Target, an acyltransferase from Bacillota (possibly a single domain): MKNTIFIADKKAHISVNGNLKLNANTMVRDNGRSTICRFDKNSQAVFGTDSTSVQLYYGCDLIVFEGGNFEFLGGFCNSDTKIRCKNRIFIGKNAVISHNVTIQDFDGHQLYETDEHGEKKEKAISAPVIIEDNVWIASGAKILKGVRIGTGSVVAAGSVVVSDIPPHCLCAGVPARVIKENIQWE

Starting nanobody binder (numbered sequentially, not by an antibody scheme): QVQLVESGGGLVQPGGSLRLSCAASGSDFSEASMGWYRQAPGKQRELVAHISSYGFPYYADSVKGRFTISRDNAKNTVYLQMNSLKPEDTAVYYCNESKGRGGRFGGGGGGISYSWGQGTQVTVSS

Co-folded model of the target and the binder:
């Protein structure tokens, strides 16, 4: 695995089913950046099924933090895509994830709301991200905590997804909204 | 060839309940996502509920809390339990199956194959 940094804690649990390709792509030129996969203590990761393959292109970051649960059942991430998992990130089969996508299931800092008496109400700092089968996430999109993207949907370039996306929809914008329903893509 | 057969439609009074069933054959049901769509006269077909091959349900806002989608992989069947029915729910309900076309060695980029049932009429009227 050329130009790949693979770091796994001895208490990480990693399953590779089928083919896993890191820092490789015949369709784009090498960008000179290392792909980094890091799996911290008590993290879990599953790549592929017995009939699928998973590929991370050049310069990708995949970090599964302590106790995180990551699954990617089939497809690819194009170059410079970043996946950071503290809770749960699930990516189904036939995923097409383009360049410079961010998928992150946690906030970097605690957000508080206050009630009518001014008392702080804690909010969850992390929540699962679920990306169903046959989802296309275009370049520069950001998928934030607690988001479910339904089967067959497309996230347009540069979108920031902060809420669930129904199946078979095109969503776009900051924040992303559904702009077309009943779509198919190939 | 995938075949989808809907049943359970009919005439019901407002506030009533119906349970739709869709039996699938000719496909690997456990690998498919299943959905219920509806189309009222003069309107576009709209998604009502969807359940992925992993069992994750989705509901249109208009039916949340009233409808429940479920699947039984042993029977190759998807169900839609419709409670608290309203006249606005009157439509032909269609079962849909969607399944990914595999790319090279089953990877991404293969697109989606769709199959549709013939529909079952649901009428909510006094």
């Amino acid at each position: 695995m050329k130009n790949t940094i693979f770091i796994a804690d001895k208490k990480a649990h990693i399953s590779v089913n089928g083919n896993l390709k890191l820092n490789a792509n015949t369709m784009v030129r090498d960008n000179g950046r290392s792909t980094i996969c890091r799996f911290d203590k008590n993290s879990q990761a599953v790549f592929g099924t017995d009939s699928t393959s998973v590929q991370l292109y050049y310069g990708c970051d995949l970090i599964v933090f302590e106790g995180g649960n990551f699954e990617f059942l089939g497809g690819f991430c194009n170059s410079d895509t970043k996946i950071r998992c503290k809770n749960r990130i699930f990516i189904g089969k036939n995923a097409v994830i383009s360049h410079n996508v961010t998928i992150q299931d946690f906030d970097g800092h605690q957000l508080y709301e206050t009630d009518e008496h001014g008392e702080k109400k804690e909010k969850a700092i992390s929540a699962p991200v679920i990306i169903e089968d046959n989802v296309w996430i275009a370049s520069g999109a950001k998928i934030l905590k607690g988001v479910r993207i339904g089967t067959g949907s497309v996230v347009a370039a540069g979108s920031v997804v902060v809420s669930d996306i129904p199946p078979h929809c095109l969503c776009a914008g900051v924040p992303a909204r559904v702009i077309k329903e009943n779509i198919q893509w190939e | 060839q995938v075949q989808l057969v809907e049943s359970g439609g009919g005439l019901v009074q407002p506030g009533g309940s119906l349970r739709l069933s869709c039996a699938a054959s000719g496909s690997d049901f456990s690998e498919a996502s299943m959905g219920w769509y509806r189309q009222a006269p003069g309107k576009q077909r709209e998604l009502v509920a969807h359940i992925s091959s992993y069992g994750f349900p989705y509901y249109a806002d208009s039916v949340k809390g009233r409808f429940t989608i479920s699947r039984d992989n042993a029977k190759n069947t998807v169900y839609l339990q419709m409670n608290s029915l309203k006249p606005e729910d009157t439509a032909v309900y269609y079962c849909n199956e969607s399944k990914g076309r595999g790319g090279r060695f089953g990877g991404g980029g293969g697109g989606i194959s769709y199959s549709w049932g013939q529909g079952t009429q649901v009428t909510v009227s006094s």

All structures and binding changes came from a structure prediction model's assessment of each interface; none was measured.

## Candidate 1

The starting binder received E31->D (CDR1), P57->E and Y58->W (CDR2), and I112->V (CDR3). On the target, E31 had formed a salt bridge with K93, the P57 backbone had hydrogen-bonded to R148, Y58 had rested on P166 and P167, and I112 on N134 and G152.

With these substitutions, the binder's predicted hold tightened, and this became the baseline. The first three positions kept their partners, while V112 exchanged target G152 for W185 and the binder's G111 backbone bonded to target N94. The broader tryptophan may have covered the prolines better, but no substitution was isolated.

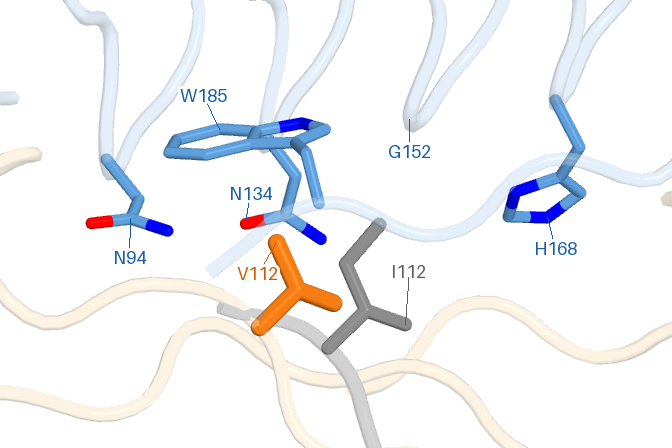
I112->V near target N134, G152 and W185, with the old side chain gray, the new one orange and target residues blue. Throughout, dashed lines are the polar contacts of just the one model drawn; the discussion ignores those that don't recur across predictions.

## Candidate 2

S33->A (CDR1), Y54->S (CDR2) and S98->E (CDR3) were combined. S33 had contacted target T151, Y54 had spanned target L73, F90, G92, K93 and D133, and S98 had grazed target N134, T151 and H168.

This variant gained substantial predicted affinity and became the baseline. A33 made only light contact, S54 retained just target F90, and E98 lay against target T151 and hydrogen-bonded to H168. The binder's S30 backbone and D31 gained bonds to target K93 and S51, respectively. Smaller side chains may have let the loops settle, though E98 could equally have been responsible.

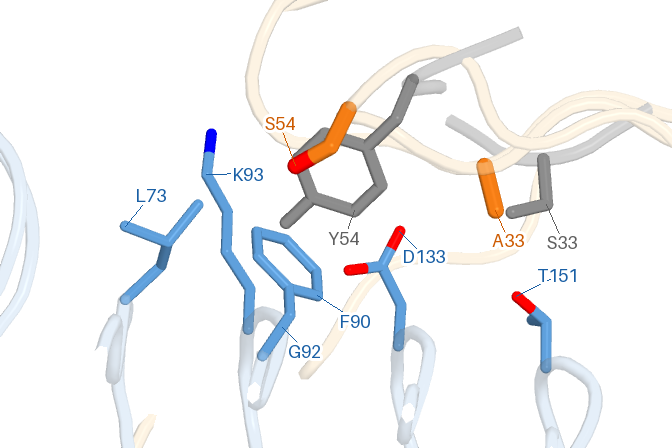
Y54->S and S33->A with target L73, F90, K93, D133 and T151.

## Candidate 3

S54->I replaced the CDR2 serine lying against target F90.

In brief, the prediction was much worse. I54 reached target L73 as well as F90, but the binder's S30 and S53 lost contacts with target K93. Despite its hydrophobic surroundings, the branched side chain probably disturbed neighboring interactions.

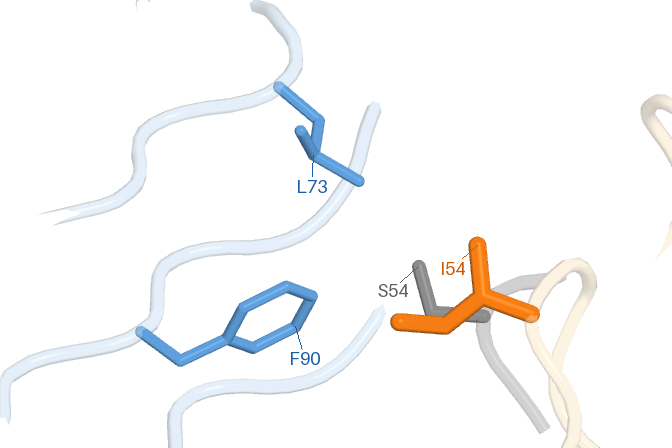
S54->I beside target L73 and F90.

## Candidate 4

G109->Y added a ring to CDR3, where glycine had skimmed target F76 and V96.

With it introduced, predicted affinity held about steady, and the baseline was retained. Y109 met target M27, a peripheral contact that apparently added little.

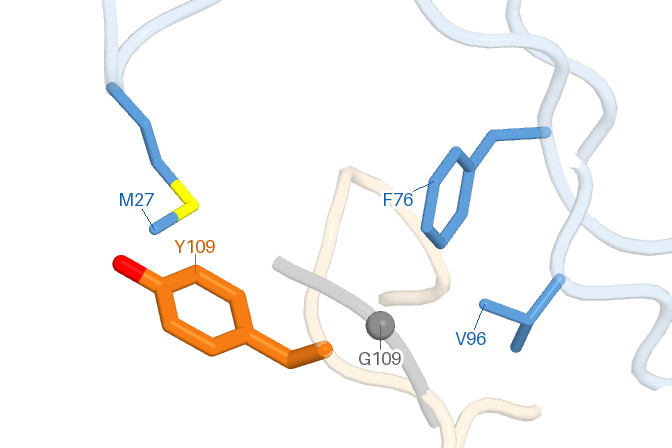
G109->Y with target M27, F76 and V96.

## Candidate 5

This candidate carried D28->R (CDR1), S52->L (CDR2) and Y114->F (CDR3). D28 had grazed target S51, and S52 target E132, D133 and T151. Y114 had contacted target Q184 and bonded to the W185 backbone.

The model suggested that these left affinity far lower than before. R28 had no stable partner, and F114, lacking the hydroxyl, lost the W185 bond. L52 pressed against target E132 and D133, while the binder's S53 lost its backbone bond to D133. Leucine plausibly suited this acidic patch poorly.

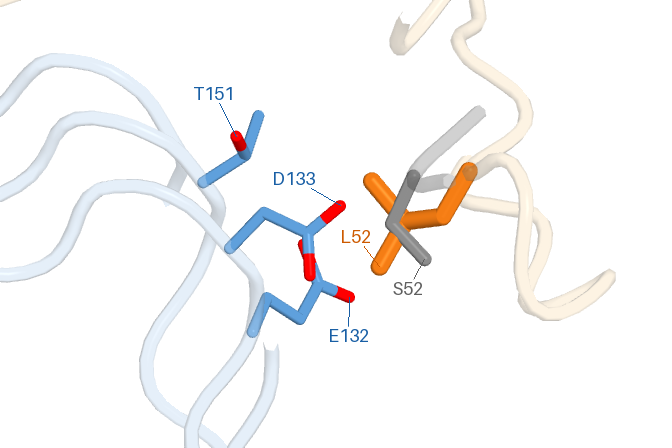
S52->L beside target E132, D133 and T151.

## Candidate 6

S30->M (CDR1) and S53->V (CDR2) accompanied F105->E and G107->Q (CDR3). The S30 backbone had bonded to target K93, and S53 had touched K93 while bonding to target D133 through backbone and hydroxyl. F105 had rested on target N19 and S53, and G107 had brushed target Q55.

Predicted affinity after these substitutions was sharply reduced. M30 disengaged, V53 could not replace the hydroxyl bond, and E105 scarcely reached the target. These losses presumably outweighed new Q107 contacts with target Y57 and F76.

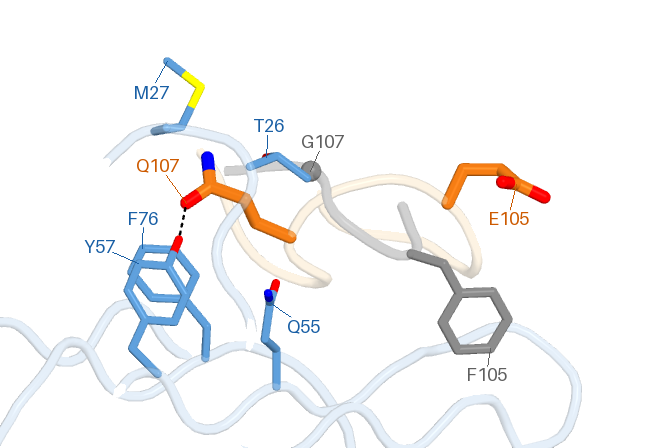
F105->E and G107->Q near target Q55, Y57 and F76, with the old binder laid onto the new pose.

## Candidate 7

CDR3 received E98->G, F105->Y, G108->D and V112->A. On the target, E98 had engaged T151 and H168, F105 had contacted N19 and S53, G108 had skimmed F76, and V112 had lain against N134 and W185.

With these, the modelled hold loosened greatly. G98 lost contact, Y105 and D108 touched only lightly, and A112 traded packing for a backbone bond to target W185. Removing the glutamate's bond to target H168 was one plausible cause.

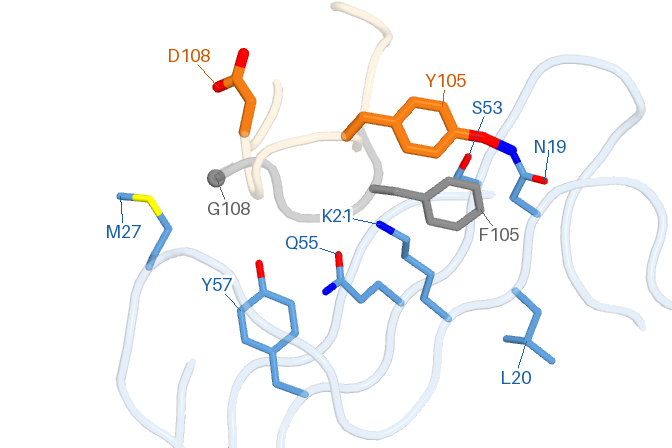
F105->Y and G108->D near target N19, M27, S53 and Q55.

## Candidate 8

G111->S altered a CDR3 residue whose backbone had bonded to target N94.

The variant roughly kept its predicted affinity and was not adopted. The N94 bond, which required no side chain, persisted. The binder's Y114 lost its bond to target W185, suggesting that this interaction was dispensable.

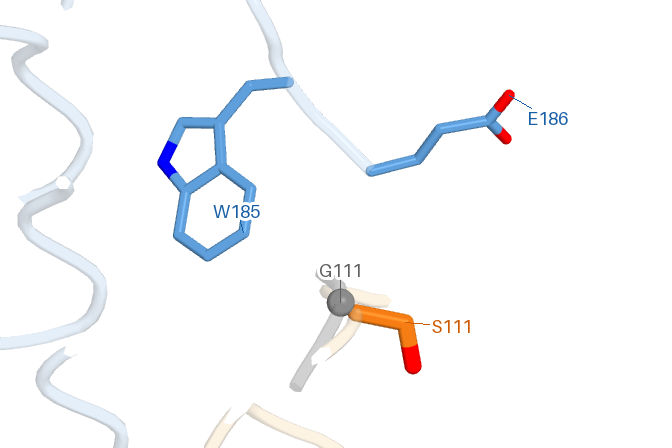
G111->S near target W185 and E186.

## Candidate 9

S54->T (CDR2) was combined with E98->P and V112->I (CDR3). The original residues had contacted target F90, T151/H168 and N134/W185, respectively.

The computed verdict was far worse. The binder adopted a different pose, with T54 bonding to target E71, P98 grazing target E132 and R148, and I112 meeting target N182. Proline could not reproduce the glutamate's hydrogen bond and may have distorted the base of CDR3.

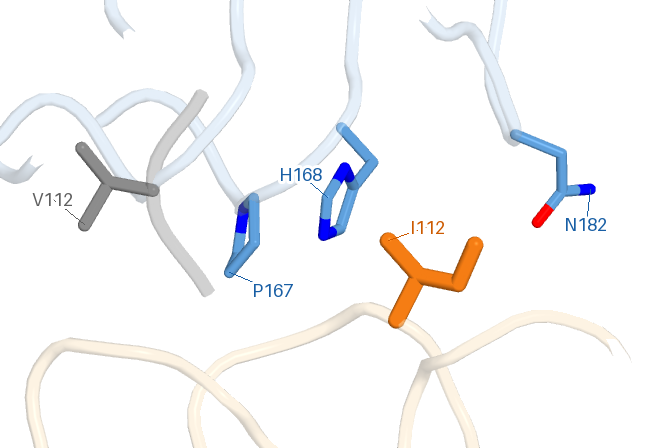
V112->I near target P167, H168 and N182, with the old binder laid onto the new pose.

## Candidate 10

S30->D (CDR1), S53->D (CDR2) and F105->I (CDR3) were tested together. S30 had bonded to target K93, S53 had engaged target K93 and D133, and F105 had touched target N19 and S53.

With these introduced, predicted affinity fell steeply. D30 lost contact, and I105 moved to target S51 and T52. D53 formed a salt bridge with target K93 but sat close to D133, so like-charge repulsion may have offset that pairing.

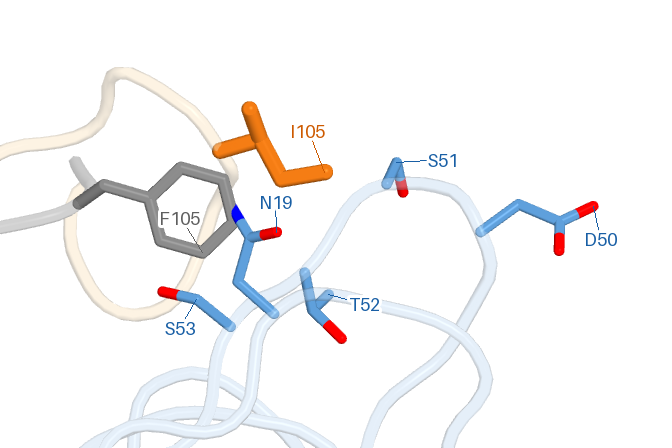
F105->I near target N19, S51, T52 and S53, with the old binder laid onto the new pose.

## Candidate 11

D31->N (CDR1) accompanied R104->A, G110->D and Y114->F (CDR3). D31 had bonded to target S51 and paired with K93, and Y114 had engaged target Q184 and W185. R104 had lacked a stable partner, and G110 had made only glancing contacts.

The model placed affinity far lower than before. The pose shifted, and neutral N31 made only a hydrogen bond to target K93. A104 gained a backbone bond to target S53, D110 was disengaged, and F114 kept only target Q184. Losing the salt bridge probably contributed.

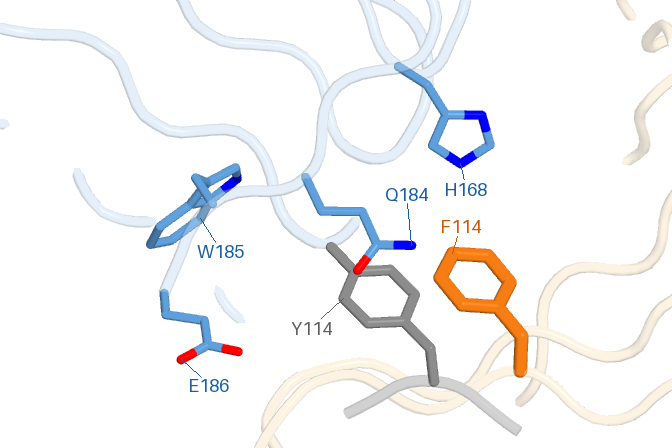
Y114->F near target H168, Q184, W185 and E186.

## Candidate 12

D31->Y (CDR1) was combined with S52->Y and S54->I (CDR2). On the target, D31 had engaged S51 and K93, S52 had grazed E132, D133 and T151, and S54 had touched F90.

Predicted affinity was greatly reduced. The binder could not be placed reliably, leaving no contacts to interpret. S54->I had already been unfavorable alone, and the tyrosines may have added crowding.

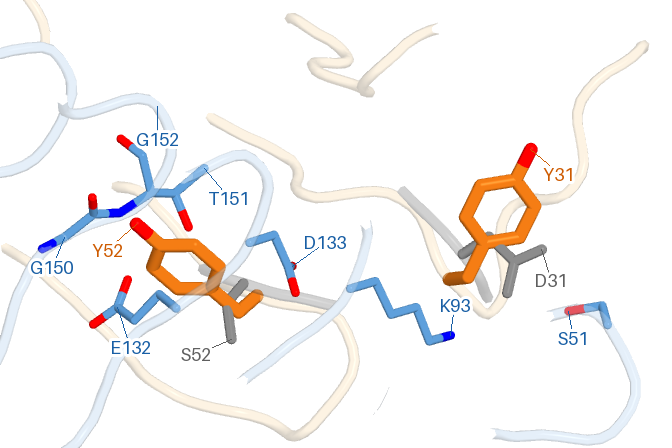
S52->Y and D31->Y near target S51, K93, E132 and D133, with the variant laid onto the earlier design's pose.

## Candidate 13

H50->N replaced a CDR2 histidine lying against target T151 and H168.

With this substitution, the predicted hold tightened, giving a new baseline. N50 only brushed target T151, P167 and H168, while the binder's R104 gained contact with target S51. The smaller polar residue may have relieved crowding, although the contacts did not clearly explain the gain.

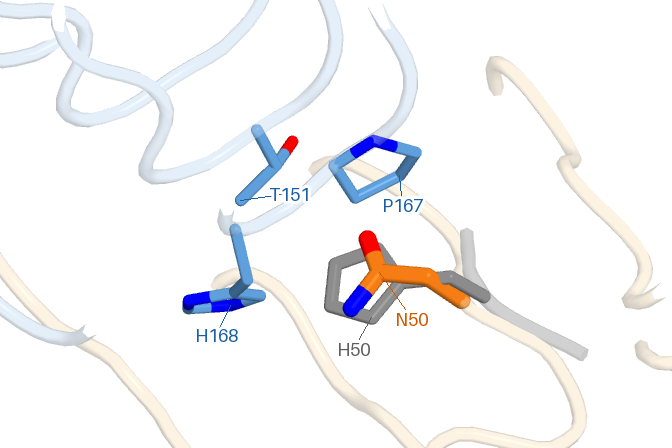
H50->N with target T151, P167 and H168.

## Candidate 14

This candidate carried S53->W and F56->Y (CDR2) with G109->P (CDR3). S53 had engaged target K93 and D133, F56 had rested on target F90, I130 and E132, and G109 had skimmed target F76 and V96.

The variant lost much predicted affinity. W53 reached target T49 and L73 but lacked the hydroxyl bond to D133. Y56 left target F90 and I130 for E132 and R148, and P109 remained marginal. Losing both the bond and the hydrophobic packing was a likely cause.

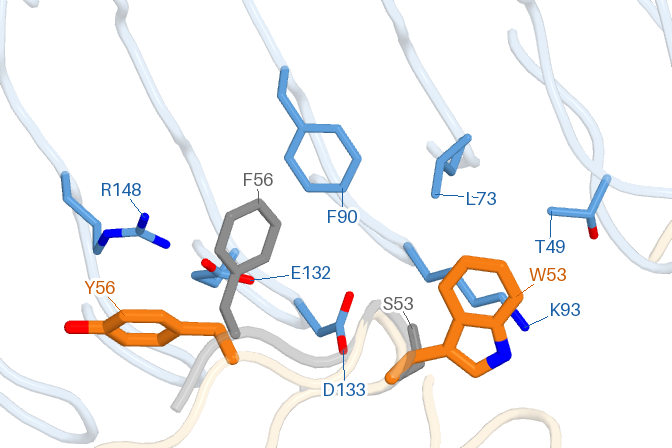
S53->W and F56->Y with target L73, F90, K93, E132, D133 and R148.

## Candidate 15

S53->K and W58->Q (CDR2) joined K99->Y and G106->H (CDR3). Binder S53 had engaged target K93 and D133, and W58 had covered target P166 and P167. K99 and G106 had grazed target N134 and S53, respectively.

The prediction was, in short, much worse. No dependable pose emerged. Placing lysine beside target K93 and removing the ring from the prolines were possible but unseparated causes.

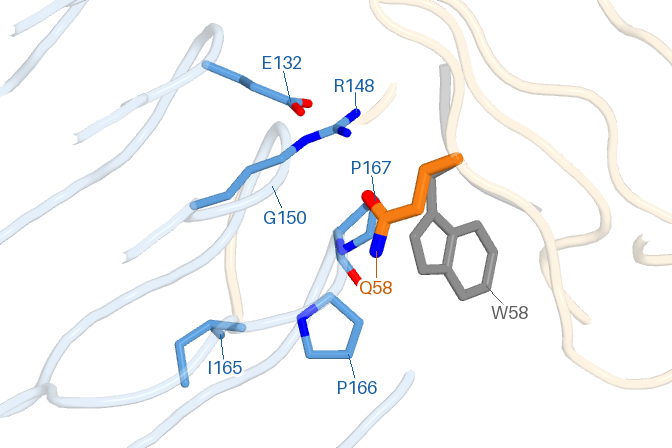
W58->Q near target P166 and P167, with the variant laid onto the earlier design's pose.

## Candidate 16

G111->H replaced the CDR3 glycine whose backbone had bonded to target N94.

With it introduced, computed affinity stayed about level, and the baseline stood. The bond survived, as with serine, suggesting that the side chain mattered little. The binder's R101 lost its salt bridge to target E186 without evident net cost.

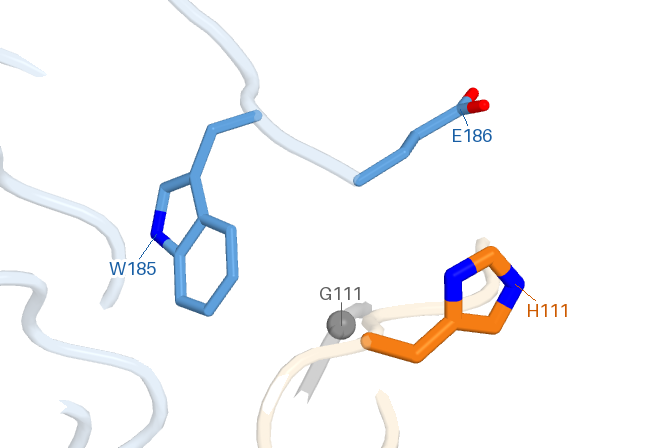
G111->H near target W185 and E186.

## Candidate 17

S52->L was tested alone in CDR2, where serine had lightly touched target E132, D133 and T151.

The model suggested that it left affinity far below the baseline. L52 pressed on all three, while the binder's S53 and S30 lost backbone bonds to target D133 and K93, respectively. Hydrophobic bulk against the carboxylates probably displaced neighboring residues, consistent with candidate 5.

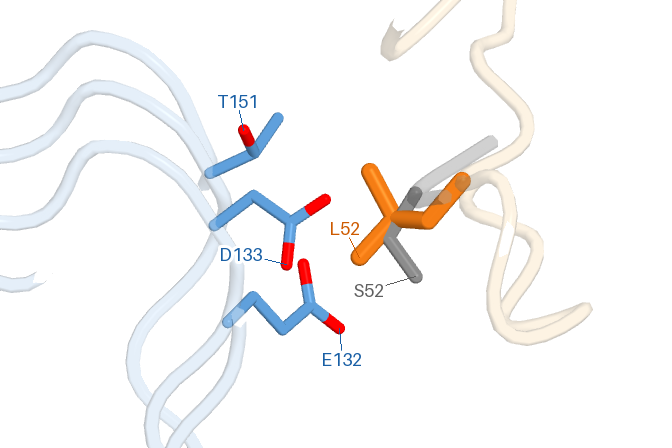
S52->L against target E132, D133 and T151.

## Final design

Candidate 13 was the best overall, with a confidently modelled interface and far stronger predicted binding than the start. It carried E31->D, S33->A, H50->N, Y54->S, P57->E, Y58->W, S98->E and I112->V.

Final sequence: QVQLVESGGGLVQPGGSLRLSCAASGSDFSDAAMGWYRQAPGKQRELVANISSSGFEWYADSVKGRFTISRDNAKNTVYLQMNSLKPEDTAVYYCNEEKGRGGRFGGGGGGVSYSWGQGTQVTVSS

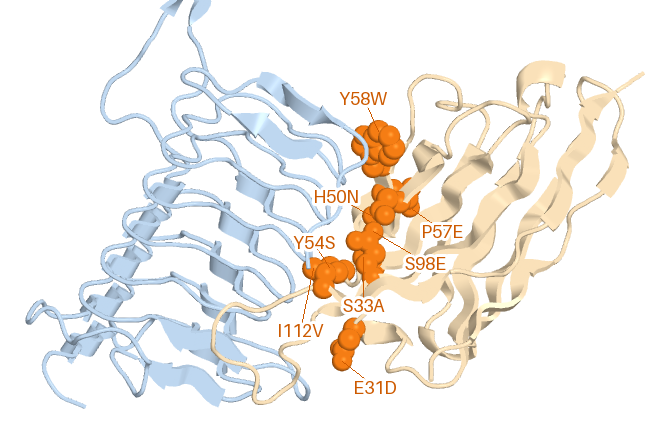
The final complex, with the target pale blue, the binder pale orange and side chains differing from the start as orange spheres.

The predictions favored a close polar fit around target K93 and D133, supplied by the binder's S30 backbone, an acidic residue at 31 and serine at 53. They also favored binder F56 on target F90 and I130, W58 on the target's two prolines, E98 beside target H168, and V112 against target N134 and W185. These preferences rested on combined substitutions.

Single substitutions gave firmer evidence, favoring asparagine over histidine at binder position 50 and serine at 52 and 54. Positions 109 and 111 tolerated larger residues without benefit. The predictions argued against leucine at 52, isoleucine at 54 and, less directly, charge or bulk at 53 or any added contact that disrupted the bonds to target K93 and D133.